Interviewer: The target is DNA-directed RNA polymerase subunit Rpo4 from a Candidatus Bathyarchaeota archaeon: MPRKIINEENLTISEAKHIVEKTIKNKDEAGELQRRTIDYLMKFVKLDYQQAKKLVKELVKQFKIEEVEAIQIANCMPESVDEIRIILAAKGKIIESEKLKGILNVLSKYRK

The starting minibinder is: GESSDLIFIIEREEKEGDETLIVFIFYFYEDGKLVSLEITPPGEEHIDDKFAAARTLVKLRIYENQ

Computed backbone of the complex, before any changes:
């Protein structure tokens, strides 16, 4: 009998890395899939997982973007308005330059 | 220590339109509950571009106890 899902959430890459690392009891005993997954995640992680979670919440609260969109931004840590526009691009949707600049300003607080 | 009790990992192919994606799924116990972590990198043509991180999907699911 399949178990029912009682909670589901989207996570940042940083959170994924943190969780996968907790599944490894001994570095020398990590399986092939664990290593491939870690290697992939390490390639792209830019913030520690606690900072990434905080950034996502701030972006959703301040700019009313979807949680998934905030996660994409936190994963990428774009460096310009144009890059944020690319991430947030929706078919036929126009995103205000002031919103994009605001998002970029928030990101600057996390780059330290 | 806080290691999670890993049960198993699978690698699964998923078709998304014309693309074939590789999904990595970790199953483990945390606080006595079954949990899955599903990680879906973008398709091969996007995996090395600047926005690959933004295109990576990560989903966590918690399952009911039996």
């Amino acid at each position: 009998m399949p178990r029912k899902i009682i909670n589901e959430e989207n996570l940042t890459i940083s959170e994924a890395k943190h969780i996968v690392e907790k599944t490894i009891k001994n570095k020398d005993e990590a399986g092939e899939l664990q290593r491939r997954t870690i290697d992939y995640l390490m390639k792209f992680v830019k913030l520690d997982y606690q900072q990434a979670k905080k950034l996502v919440k701030e972006l959703v609260k301040q700019f009313k973007i979807e949680e998934v969109e905030a996660i994409q931004i936190a994963n990428c840590m774009p460096e310009s308005v144009d890059e944020i526009r690319i991430i947030l691009a929706a078919k036929g949707k126009i995103i205000e330059s002031e919103k994009l600049k605001g998002i970029l300003n928030v990101l600057s607080k996390y780059r330290k | 220590g806080e290691s999670s009790d890993l049960i198993f990992i699978i690698e699964r192919e998923e078709k998304e339109g014309d693309e074939t994606l590789i999904v990595f799924i970790f199953y483990f116990y945390e606080d006595g509950k079954l949990v899955s972590l599903e990680i879906t990198p973008p398709g091969e043509e996007h995996i090395d571009d600047k926005f690959a991180a933004a295109r990576t999907l990560v989903k966590l699911r918690i399952y009911e106890n039996q």

Designer: All structures and binding outcomes here are computed predictions, not experimental measurements.

Interviewer: The first round is T56F/Y63E. Binder T56 touches target I13 and hydrogen-bonds to Y40, while binder Y63 lies against target R3 and I5. Would the variant bind less well than the start?

Designer: No, it is predicted to bind better, and both swaps carry forward. F56 gives up the hydrogen bond but reaches from its loop to target I13, Y40, L41 and F44, while E63 makes only glancing contact. Covering that hydrophobic patch with a ring probably helps, though neither swap is tested alone.

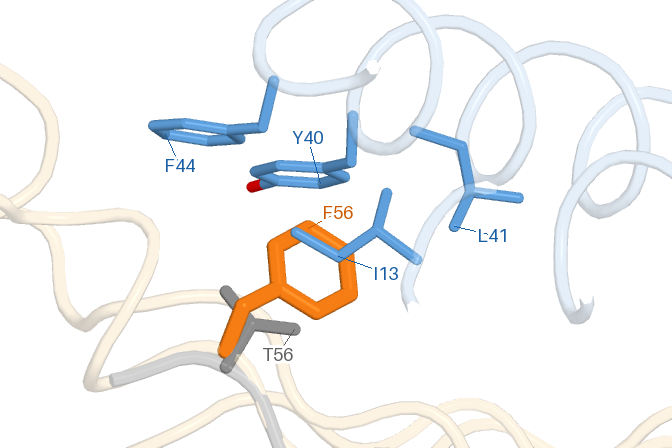
T56F beside target I13, Y40, L41 and F44, with the old side chain gray, the new one orange and target residues blue. Each close-up shows one of several predicted models, with close polar atoms joined by dashes; only those that persist from model to model count as bonds in the text.

Interviewer: Binder F26 meets target V20, Q34 and T37, and binder A52 meets target F44. Binder E63 skims the target's N-terminus, where its neighbor E64 bonds to K4's backbone. Is F26Y/A52Y/E63P/E64Q an upgrade on the best design so far?

Designer: No, a predicted downgrade. The tyrosines add hydrogen bonds to target L33, T37 and Y40, but Q64 pairs with target I5 instead, and binder F24 loses its contacts. Proline may distort the end of the fourth strand, although any of the swaps could contribute.

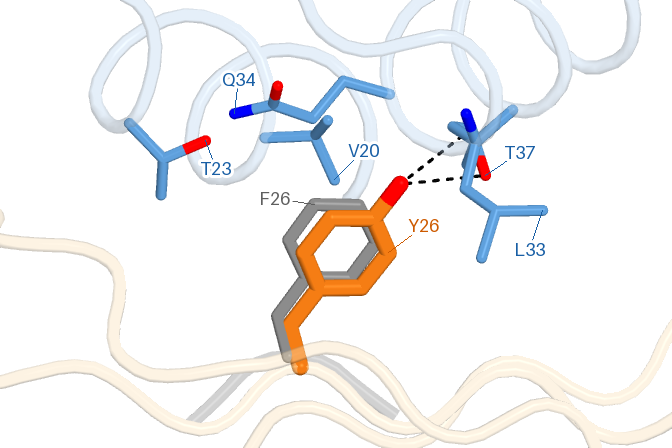
F26Y with target V20, L33, Q34 and T37.

Interviewer: Binder Y27 has no lasting partner, F28 touches target I19, I47 touches target Y40, K43 and F44, and V58 touches target L11 and A16. Does Y27V/F28M/I47R/V58L retain less affinity?

Designer: Yes, it retains less in the model. V27 stays uninvolved, M28 adds target T23, and L58 trades target A16 for T12 and I13. R47 only brushes target F44, and binder D48 loses its salt bridge to target K43. Arginine may be unwelcome so near that lysine.

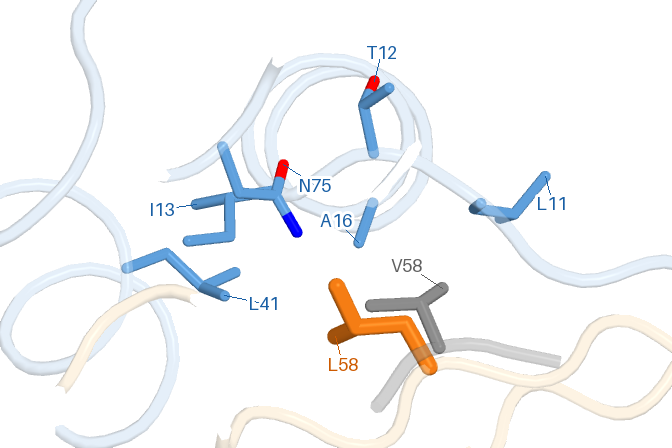
V58L with target L11, T12, I13 and A16.

Interviewer: Binder E11 touches target L33 and forms a salt bridge with R36. Binder L60 rests on target L11 and pairs with E9's backbone. Does E11Q/L60F disrupt association?

Designer: Yes, predicted association is disrupted. F60 keeps those contacts and adds target I19, but Q11 hardly reaches either partner. Removing the negative charge opposite an arginine plausibly costs more than the added ring returns.

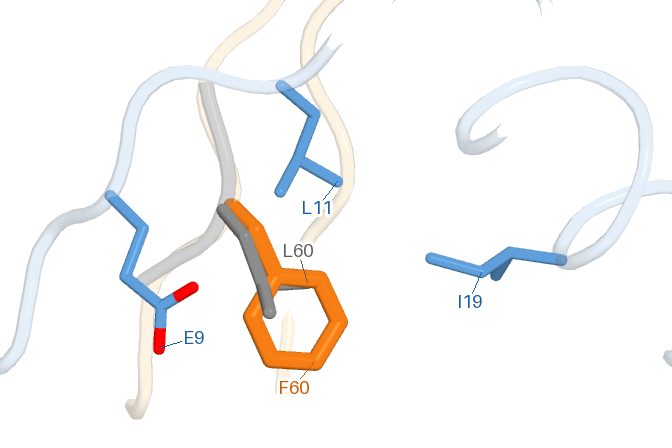
L60F with target E9, L11 and I19.

Interviewer: Binder E2 grazes target K22, and F24, on the binder's second strand, spans target L33, R36 and Y40. Is E2K/F24M affinity-enhancing, affinity-reducing or affinity-neutral?

Designer: Affinity-reducing, by prediction. K2 remains peripheral, while M24 keeps only target L33. A flexible methionine seems to cover this helix face less well than a broad, flat ring.

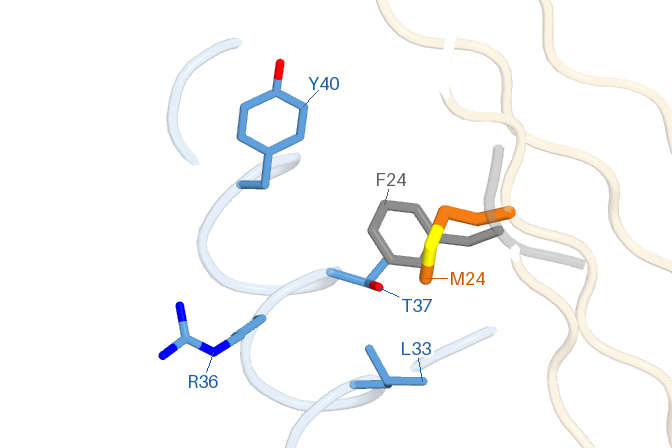
F24M with target L33, R36, T37 and Y40.

Interviewer: Binder loop residue A53 nestles against target F44, N75 and C76, and binder I62 pairs backbones with target I6 and N7. Following A53T/I62W, how does binding compare with the best design so far?

Designer: It is predicted to be far worse, and the binder shifts. T53 hydrogen-bonds to target Y40, while W62 loses the backbone pairing and meets target R3. One or both sites may lack room for a larger side chain.

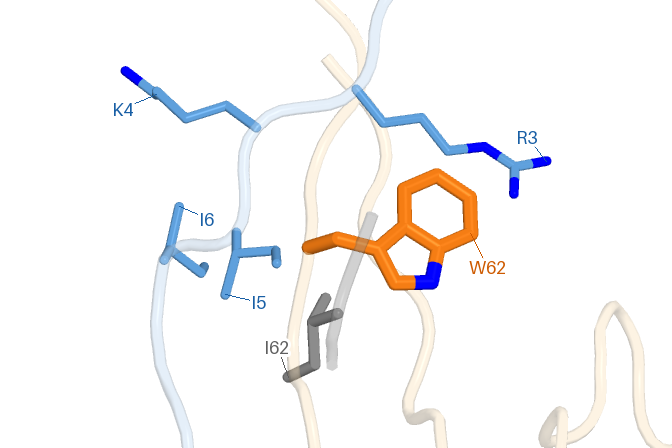
I62W near target R3, K4, I5 and I6, with the old binder overlaid on the new pose.

Interviewer: Binder F24 covers target L33, R36 and Y40, and binder F56 covers target I13, Y40, L41 and F44. Would F24Y/F56L bind less well?

Designer: Yes, far less well in the prediction. Y24 only skims target L33 and T37, perhaps because its hydroxyl fits poorly. L56 keeps the same partners, so the contacts reveal no penalty there, though leucine may fill the patch less fully.

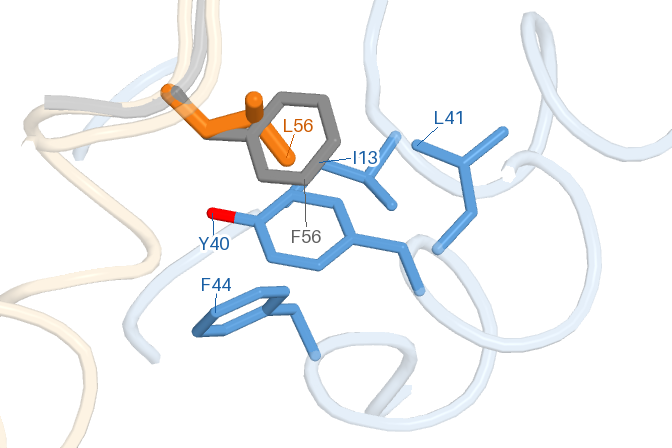
F56L with target I13, Y40, L41 and F44.

Interviewer: L6, on the binder's first strand, touches target T23, and L60, on its fourth, sits against target L11. Is L6F/L60V an upgrade?

Designer: No, a computed downgrade. F6 adds target Q34, and V60 keeps target L11 and the backbone bond to E9. These local contacts don't explain the result, although binder I39, P42 and I47 lose contacts elsewhere.

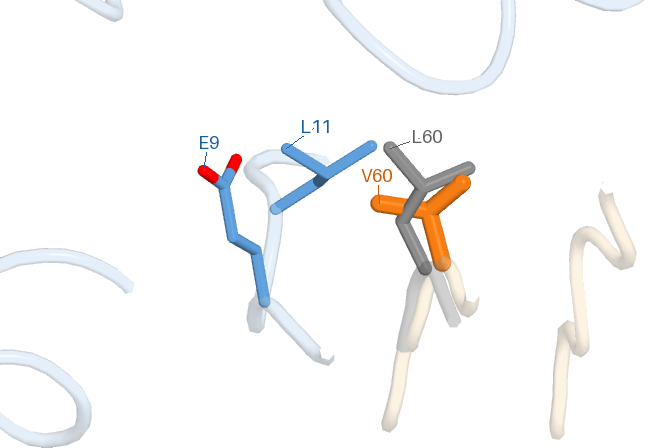
L60V with target E9 and L11.

Interviewer: Binder F26 lies on target V20, Q34 and T37, and F56 on the patch around target Y40. Binder Y27 is free of the target, and E63 nearly so. Does F26S/Y27E/F56R/E63D retain less affinity?

Designer: Yes, far less is predicted, in a different pose. S26 and E27 have no stable partners, D63 bonds to target K4, and R56 forms a salt bridge with target E8. Replacing both rings with polar groups probably removes the hydrophobic anchors of the earlier arrangement.

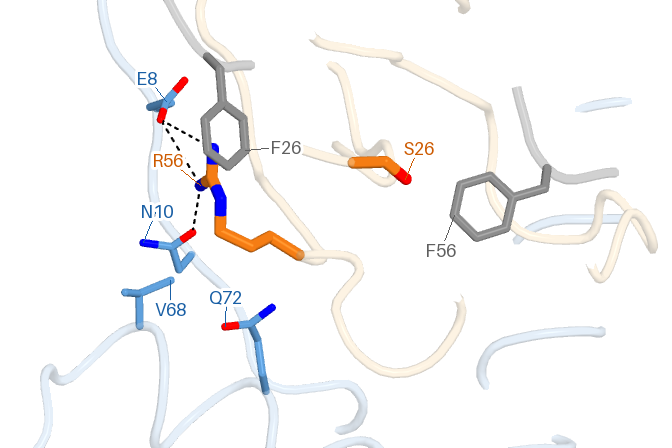
F56R/F26S with target E8, N10, V68 and Q72, the old binder overlaid on the new pose.

Interviewer: In the binder's long loop, F51 contacts target C76, E83, I86 and I87, and A54 makes a backbone hydrogen bond to target Q72. Does F51Y/A54I disrupt association?

Designer: Yes, modelled association is severely disrupted. Y51 keeps only target E83 and I86, while I54 holds its hydrogen bond and takes over target C76 and I87. Isoleucine may crowd the ring out, or the hydroxyl may resist burial.

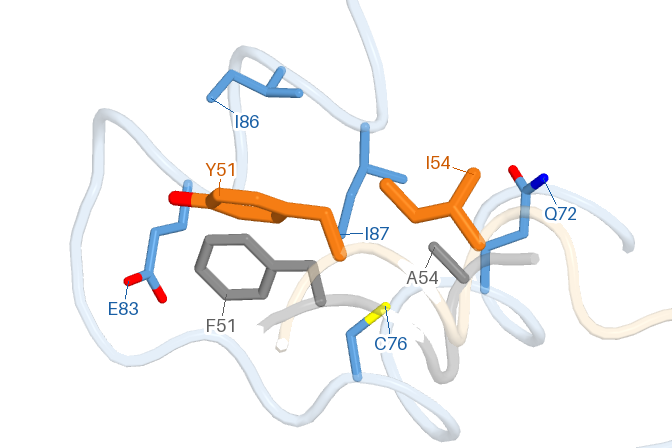
F51Y/A54I with target Q72, C76, E83, I86 and I87.

Interviewer: Binder A54 and L60 make backbone hydrogen bonds to target Q72 and E9, respectively. How would you categorise A54P/L60P: enhancing, reducing or neutral?

Designer: Strongly affinity-reducing in the model, which cannot place the binder reliably. Proline lacks an amide hydrogen and restricts the backbone, so it could break strand pairing at position 60 or reshape the loop at 54.

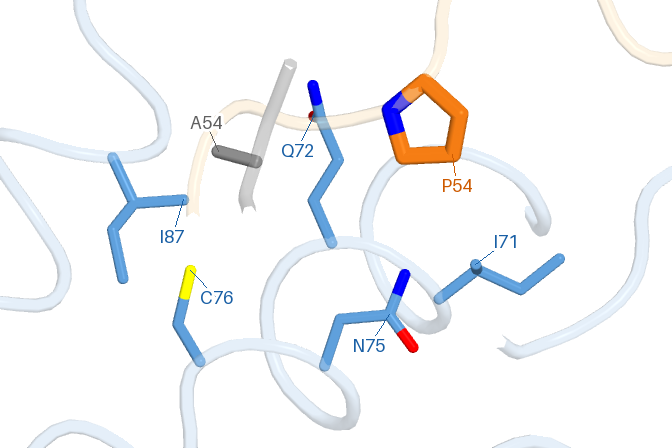
A54P near target Q72, N75, C76 and I87, with the variant overlaid on the earlier design's pose.

Interviewer: Binder V58 pairs with target L11 and touches A16, while binder E64 pairs with target K4 and touches I6. Following V58F/E64Q, how does binding compare?

Designer: It is expected to be far worse than for the best design so far. Q64 keeps its contacts, and F58 adds target T12, I13 and L41, but binder E11 and F24 both lose target R36. The bulkier ring may wedge the surfaces apart, gaining contacts locally at a cost elsewhere.

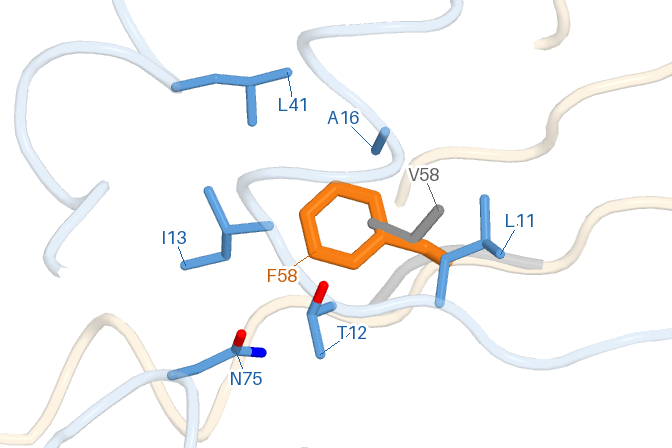
V58F with target L11, T12, I13, A16 and L41.

Interviewer: I39, on the binder's third strand, touches target T37 and L41, and binder D48 forms a salt bridge with target K43. Would I39W/D48E bind less well?

Designer: Yes, far less well, by prediction. W39 keeps the same partners, but binder E48 and E11 are left without their salt bridges. Tryptophan may be too large for this spot against the helix, though its effect isn't isolated.

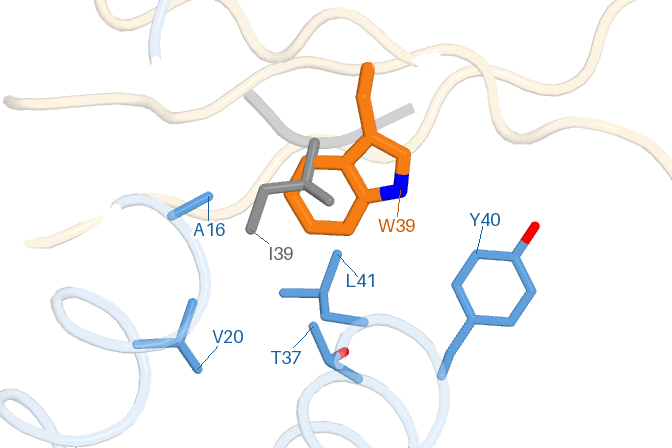
I39W with target A16, V20, T37, Y40 and L41.

Interviewer: Binder E2 brushes target K22, and binder F56 lies across target I13, Y40, L41 and F44. Is E2K/F56I an upgrade?

Designer: No, a large predicted downgrade. K2 has no lasting contact, I56 misses target L41, and binder F24 loses target L33 and Y40. Since position 2 is peripheral, the shorter, branched side chain at 56 is the likelier cause.

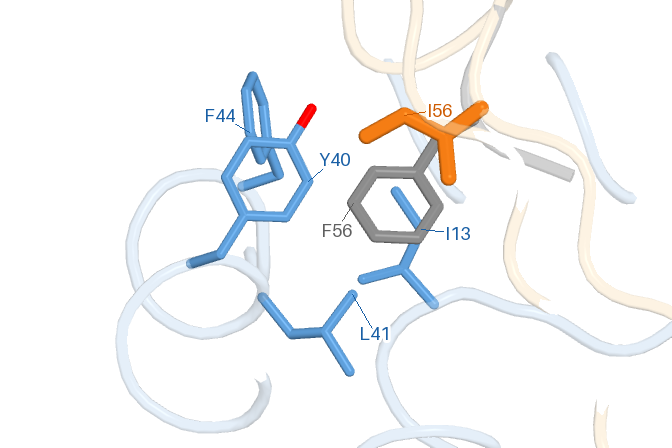
F56I with target I13, Y40, L41 and F44.

Interviewer: F56I/I62T alters that same ring along with binder I62, which lies along target I6 and N7. Does this variant retain less affinity?

Designer: Yes, far less in the model. T62 keeps the backbone bonds but loses its packing against target N7, and I56 again misses target L41. A similar result with a different companion swap strengthens the inference that position 56 needs its ring.

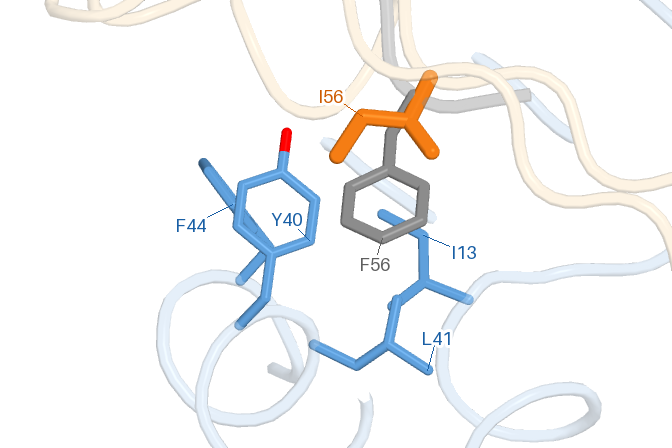
F56I beside target I13, Y40, L41 and F44.

Interviewer: Binder L37 touches target I19, and binder R61 touches target I5 and forms a salt bridge with E8. Binder E2 grazes target K22, and binder K59 skims target E8 to N10. Does E2P/L37Y/K59Q/R61M disrupt association?

Designer: Yes, predicted association is badly disrupted, with no trustworthy arrangement from which to read contacts. Removing positive charges beside the target's acidic strand may contribute, as may the added bulk at 37.

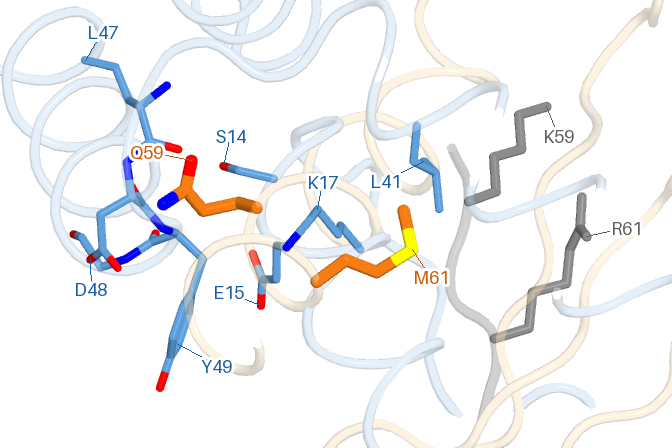
R61M/K59Q with target S14, E15, K17, D48 and Y49, the variant overlaid on the earlier design's pose.

Interviewer: Binder I9 touches target L33 and Q34, and F26 touches target V20, Q34 and T37. Binder D48 pairs with target K43, and E63 skims target R3 to I6. Is I9V/F26W/D48E/E63Y enhancing, reducing or neutral?

Designer: Affinity-enhancing, by prediction, and all these swaps are kept. W26 holds the old ring's partners, adds target I24 and hydrogen-bonds to T37. V9 gives up target Q34, possibly making room for it. E48 keeps the salt bridge, and the restored Y63 regains target R3 and I5. Tyrosine at 26 also bonds to target T37 in a losing variant, so tryptophan's reach may matter more than that bond, but no swap can be credited alone.

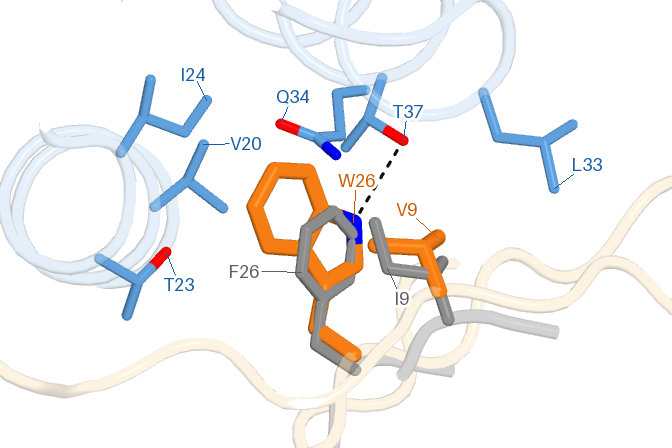
F26W/I9V with target V20, I24, L33, Q34 and T37.

Interviewer: Which design is best overall?

Designer: The predictions favor the one carrying I9V/F26W/D48E/T56F relative to the start: GESSDLIFVIEREEKEGDETLIVFIWYFYEDGKLVSLEITPPGEEHIEDKFAAARFLVKLRIYENQ

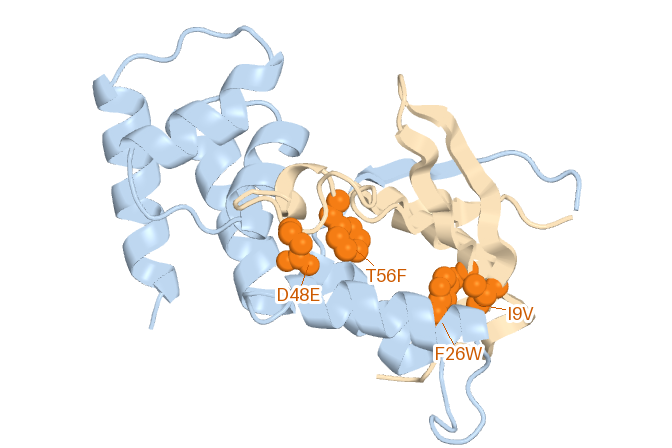
The final complex, with the target pale blue, the binder pale orange and side chains that differ from the start as orange spheres.

Interviewer: What does this target want from a binder?

Designer: The predictions favor a binder strand whose V58, L60 and I62, followed by E64, pair backbones with the target between K4 and L11. They also favor aromatic rings against the target's helices: binder F56 on target I13, Y40, L41 and F44, binder F24 on target L33, R36 and Y40, binder W26 between target V20, I24 and T37, and binder F51 by target C76 and I87. Complementary charges surround these, with binder E11 and E48 facing target R36 and K43, and binder K59 and R61 facing target E8.

Because the swaps come in groups, the cautions are inferences. The predictions favor keeping alanine at binder positions 53 and 54 and the original aliphatic residues at 39, 58, 60 and 62. They disfavor proline in the pairing strand, hydroxyls on the rings at 24 and 51, neutralized salt bridges, and non-aromatic replacements at 24, 26 and especially 56.